The target is an HMA domain-containing protein from Cytophagales.

Target sequence: MVILVFKTSLMNRKQIQAISPSLNDHPSVLSWSVDLEDWERILRIEATNQSSAHEIAASIKALGFECEELNH

Starting antibody Fv, numbered sequentially along VH and along VL: VH: QVQLVESGGGVVQPGRSLRLSCAASGFTVSDYNMHWVRQAPGKGLEWVALIRFYGGKKYYADSVKGRFTISRDNSKNTVYLQVNTLRAEDTALYYCARLDAAIGPDEDYGRTYWGQGTLVTVSS VL: QSVLTQPPSVSAAPGQMVTISCSGSSSNIGGYVVSWYQHLPGTAPKLLIYDNKRRPSGIPDRFSGSKSGTSVTLGITGLQTGDEADYYCGTADGSLKASVFGGGTKLTVL

All structures and binding outcomes here are computed predictions, not measurements.

## Candidate 1

If VH D108→E, VL A92→L and VL A98→V are engineered into the binder, the target is predicted to find it a much looser partner. VH E108 keeps the salt bridge with target R13, and VL V98 still only grazes target W39. VL L92 extends its packing from target W39 to E37 and D38, while the hydrogen bond to the W39 backbone passes from VL Y32 to VL D93. Crowding near this acidic target loop may be the cost.

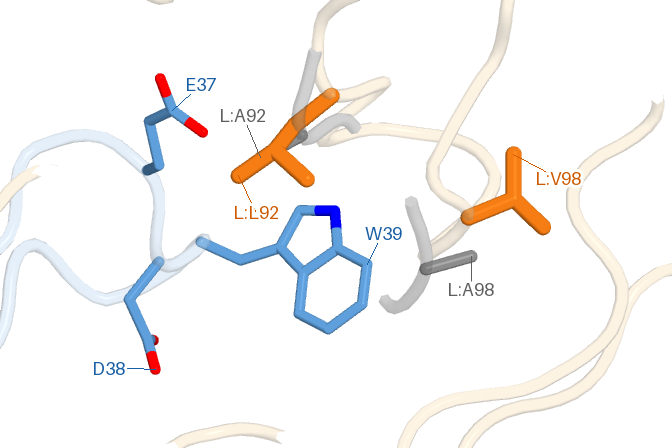
VL A92→L and A98→V beside target E37, D38 and W39, with old side chains gray, new ones orange and target residues blue. The close-ups each come from a single predicted structure, whose polar contacts are dashed; the text goes by what most predictions agree on, which may be fewer bonds.

## Candidate 2

In the variant with VH F53→Y, VH Y59→V and VL G31→K, the predicted interaction is weakened. VH Y53 still lies against target V5 and I42, trading R44 for L70. VL K31 keeps the backbone hydrogen bond to target R41. VH V59 loses the tyrosine's packing on target W39, a plausible cause, since valine is short and lacks an aromatic face.

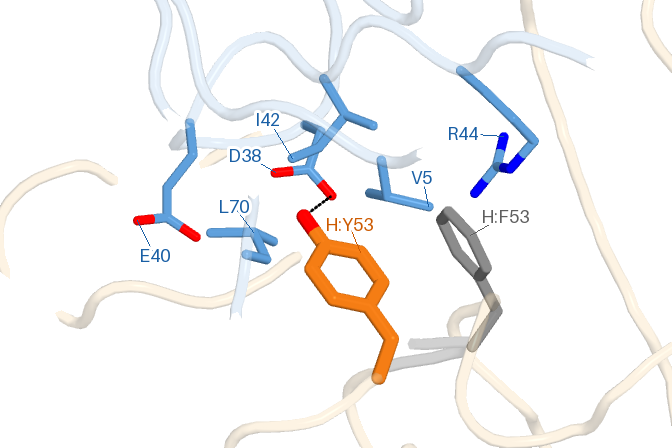
VH F53→Y with target V5, I42, R44 and L70.

## Candidate 3

VH G55→R, VL R54→P and VL K97→L probably leave the binder holding the target less tightly, by prediction. VH R55 gains a hydrogen bond to the backbone of target N71, and VL L97 stays against target W39. Proline at VL 54 removes a like charge near target R13, but also the packing there, and VH D108 loses its salt bridge to R13. Disturbing this site may outweigh any relief from repulsion.

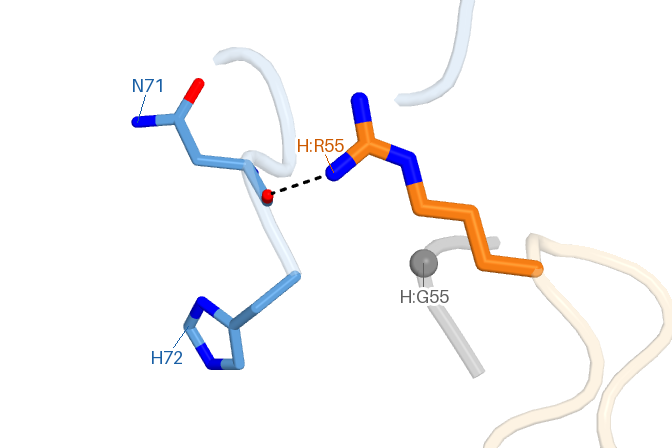
VH G55→R near target N71 and H72.

## Candidate 4

VH A102→L and VL G31→M, within the binding region, have a neutral influence on predicted binding. VH L102 now rests against target D35, where alanine only brushed S33 and V34. VL M31 reaches target M11 and keeps the backbone bond to R41. The added hydrophobic bulk fits but brings no net benefit.

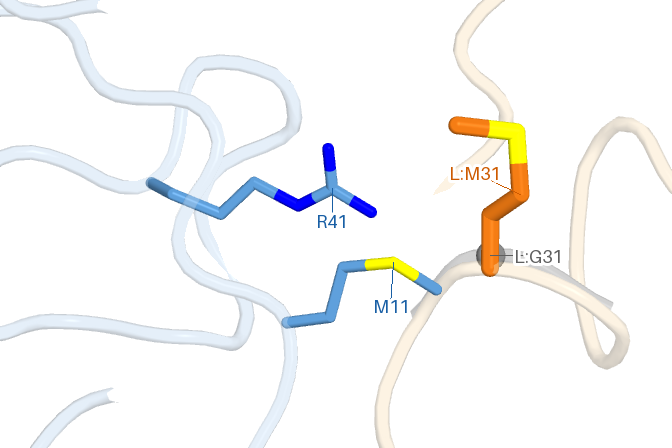
VL G31→M with target M11 and R41.

## Candidate 5

With VL G31→L and VL A98→S built in, the target is expected to find the binder an essentially unchanged partner. VL L31 retains the bond to target R41, which uses the binder's main chain and so needs no particular side chain. VL S98, like alanine, hardly reaches target W39. The starting Fv remains the working design.

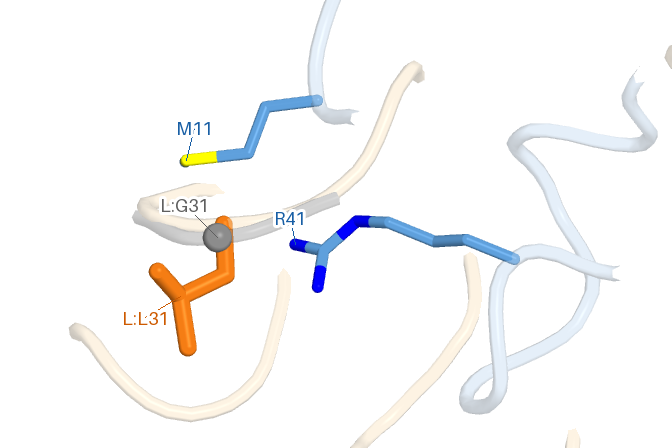
VL G31→L with target M11 and R41.

## Candidate 6

In the VL D51→A, R54→F and G94→I variant, the modelled interaction is greatly weakened. VL A51 cannot make the aspartate's salt bridge to target R13, and VH I103 loses its packing on target R13 and L36. VL F54 still lies against R13, and VL I94 gains contact with target W39. Hydrophobic contact seems a poor replacement for pairing the arginine's charge.

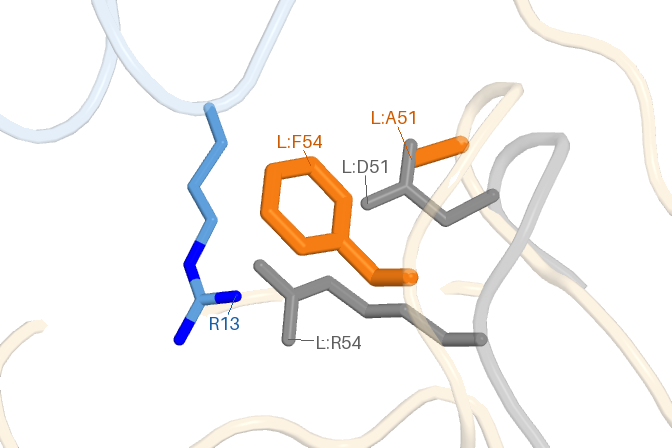
VL R54→F and D51→A around target R13.

## Candidate 7

VH G104→H, VL Y32→F and VL D93→Q probably loosen the binder's predicted hold. VH H104 makes new hydrogen bonds with target W32 and R13, but VH I103 and D108 both lose contact with R13. Lacking a hydroxyl, VL F32 drops the bond to the target W39 backbone while still packing there, and VL Q93 makes no lasting contact. The histidine may be displacing better partners of R13.

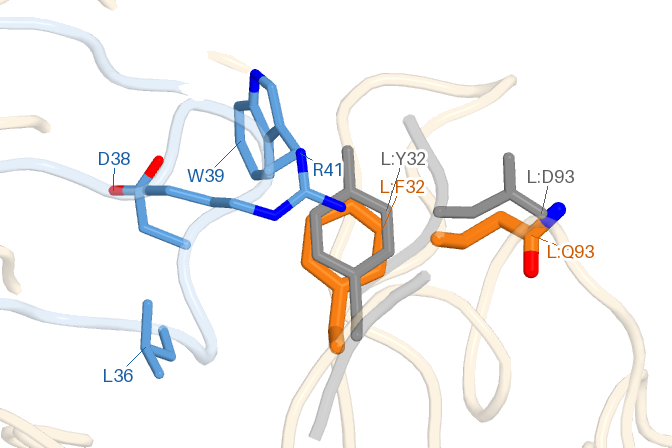
VL Y32→F and D93→Q near target D38, W39 and R41.

## Candidate 8

Together, VH Y54→R, VH P105→G and VL G30→S disfavor binding in the prediction. VH R54 bonds to the backbone of target I3 and stays against H72, but gives up the tyrosine's packing on V5 and L70. VH G105 loses most of the proline's contact with target W32, while VL S30 remains marginal to target M11. Thinner cover on two hydrophobic patches may explain the decline.

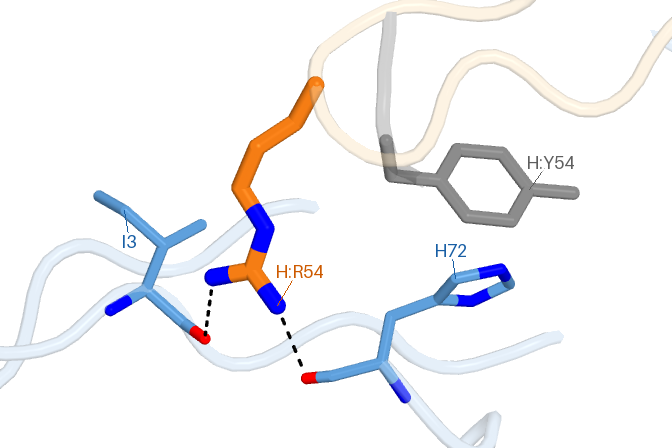
VH Y54→R near target I3 and H72, with the old binder laid onto the new pose.

## Candidate 9

If VL V33→P and VL K97→E are introduced, the target is predicted to find the binder a tighter partner. VL P33 keeps the packing on target L36 but loses that on E37. VL E97 lies against target W39 as lysine did, and VH W47 now joins it. These small shifts do not clearly explain the gain, though proline may steady CDR-L1. Both edits enter the working design.

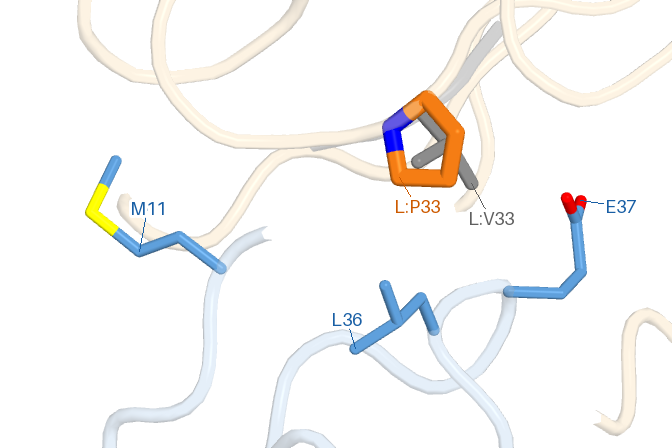
VL V33→P with target M11, L36 and E37.

## Candidate 10

In the variant carrying VH R52→N, VH Y54→F and VL A98→V, the computed interaction is much weaker. The binder shifts on the target. VH N52 bonds to the backbone of target L36 in place of the arginine's salt bridges to D38 and E40. VH F54 leaves target V5, L70, N71 and H72, losing the tyrosine's hydrogen bond to H72. VL V98 stays peripheral to target W39. Losing a positive charge that holds two carboxylates plausibly unseats CDR-H2.

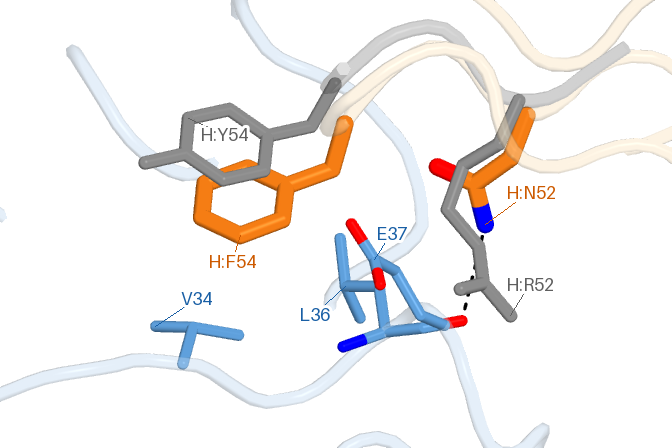
VH Y54→F and R52→N near target V34, L36 and E37, with the old binder laid onto the new pose.

## Candidate 11

VH F53→S, VL G31→T and VL Y32→S probably tighten binding, as modelled. VH S53 gives up the packing on target V5, I42 and R44. VL S32 lets go of target W39 but still hydrogen-bonds to R41, and VL T31 swaps the backbone bond to R41 for contact with target M11. Meanwhile VH R52 gains packing on target E40, and VL P33 on E37. Removing two rings may let the acidic loop settle more snugly. All three edits join the working design.

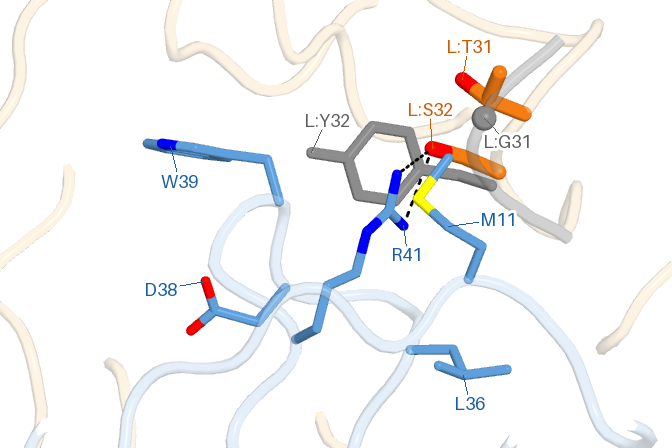
VL Y32→S and G31→T with target M11, W39 and R41.

## Candidate 12

VH S53→F, VH R111→K and VL S32→Y strongly disfavor predicted binding. VH F53 returns to target V5, I42 and R44. VL Y32 regains its packing and backbone bond at target W39 but lacks the serine's bond to R41. VH 111 has no stable target contact as either residue, so the restored rings are the likelier cause, despite their extra contacts.

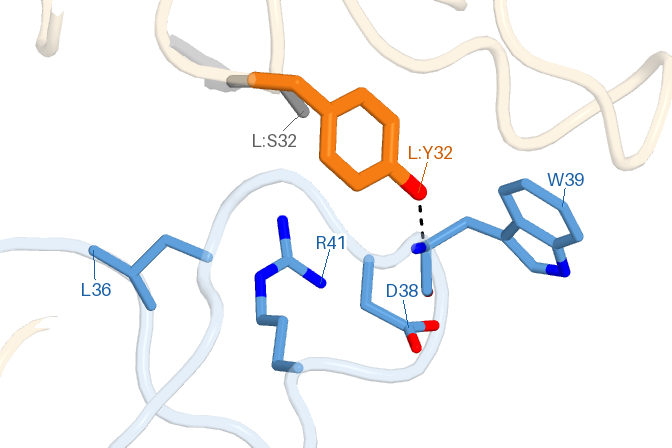
VL S32→Y near target D38, W39 and R41.

## Candidate 13

Once VH L50→I, I103→T and G104→V are built in, the target is expected to find the binder a far looser partner. VH I50 largely loses the leucine's packing on target W39. VH T103 moves to target D35, while VH V104 takes over the isoleucine's packing on target R13, I16 and L36 and its backbone pairing with V34. CDR-H3 thus appears to slip by one residue, which may be why VH D108 loses its salt bridge to R13.

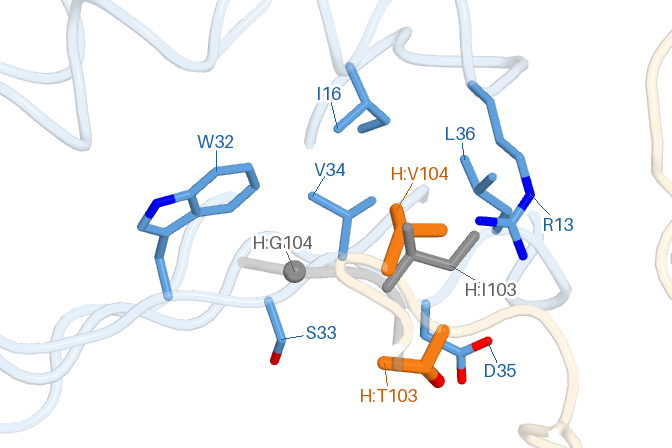
VH I103→T and G104→V with target R13, I16, V34, D35 and L36.

## Candidate 14

In the variant with VH P105→R, VL T31→G and VL P33→V, the predicted interaction is sharply weakened. VH R105 keeps contact with target W32, reaches N24, and bonds to the backbone at V29, L30 and W32. VL G31 trades target M11 for the bond to R41, and VL V33 keeps target L36 but loses E37. The contacts do not readily explain so large a drop; removing two prolines may leave both loops too flexible.

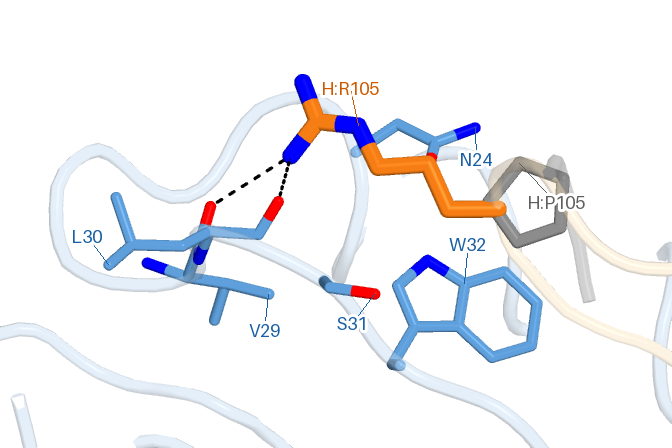
VH P105→R with target N24, V29, L30 and W32.

## Candidate 15

VH S53→F and VL S32→Y probably leave the binder with a much weaker predicted grip. Both rings recover their packing, and VH Y54 gains bonds to the backbone of target L70 and H72. However, VL 32 loses its hydrogen bond to target R41, VH R52 its packing on target E40, and VH Y59 its hydrogen bond to E40. The decline seen in candidate 12 therefore does not require VH R111→K, though the two rings' shares remain unseparated.

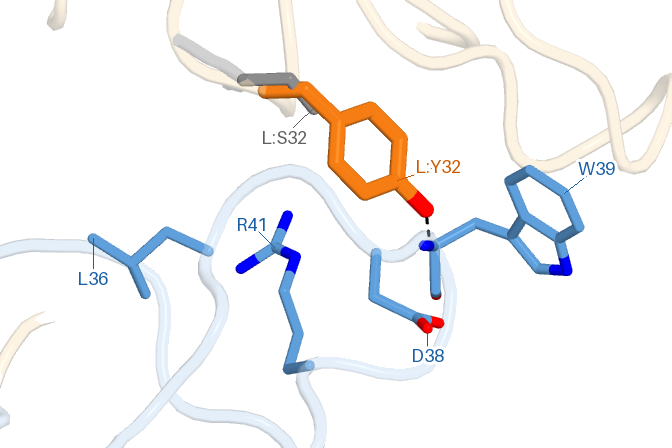
VL S32→Y beside target L36, D38, W39 and R41.

## Final design and target preferences

Candidate 11 is the best design overall and is predicted to bind more tightly than the start. It carries VH F53→S and VL G31→T, Y32→S, V33→P and K97→E.

Final sequence: VH: QVQLVESGGGVVQPGRSLRLSCAASGFTVSDYNMHWVRQAPGKGLEWVALIRSYGGKKYYADSVKGRFTISRDNSKNTVYLQVNTLRAEDTALYYCARLDAAIGPDEDYGRTYWGQGTLVTVSS VL: QSVLTQPPSVSAAPGQMVTISCSGSSSNIGTSPVSWYQHLPGTAPKLLIYDNKRRPSGIPDRFSGSKSGTSVTLGITGLQTGDEADYYCGTADGSLEASVFGGGTKLTVL

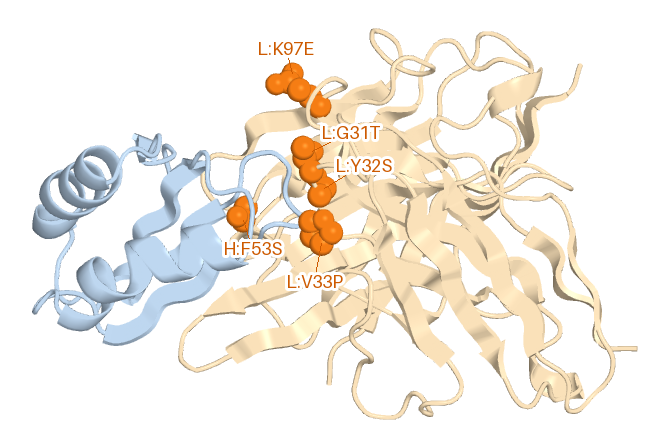
The final complex, with the target pale blue, the binder pale orange and side chains that differ from the start as orange spheres.

Every candidate combines edits, so single-position preferences are inferences. At the target's L36–R41 loop, the predictions favor arginine at VH 52 to pair with D38 and E40, supported by hydrogen bonds from VH N33 and Y59. Target W39 suits packing from VH L50 and Y59 and VL A92 and E97. Target R13 wants carboxylates, supplied by VH D108 and VL D51, with VH I103 covering the neighboring I16 and L36 and pairing with the V34 backbone. Tyrosine at VH 54 suits the patch around target V5 and H72, and proline at VH 105 suits target W32.

The predictions also favor small polar serines at VH 53 and VL 32, alongside threonine at VL 31 and proline at VL 33. They argue against restoring both aromatic rings, enlarging VH G104, or trading the salt bridges for extra contacts elsewhere.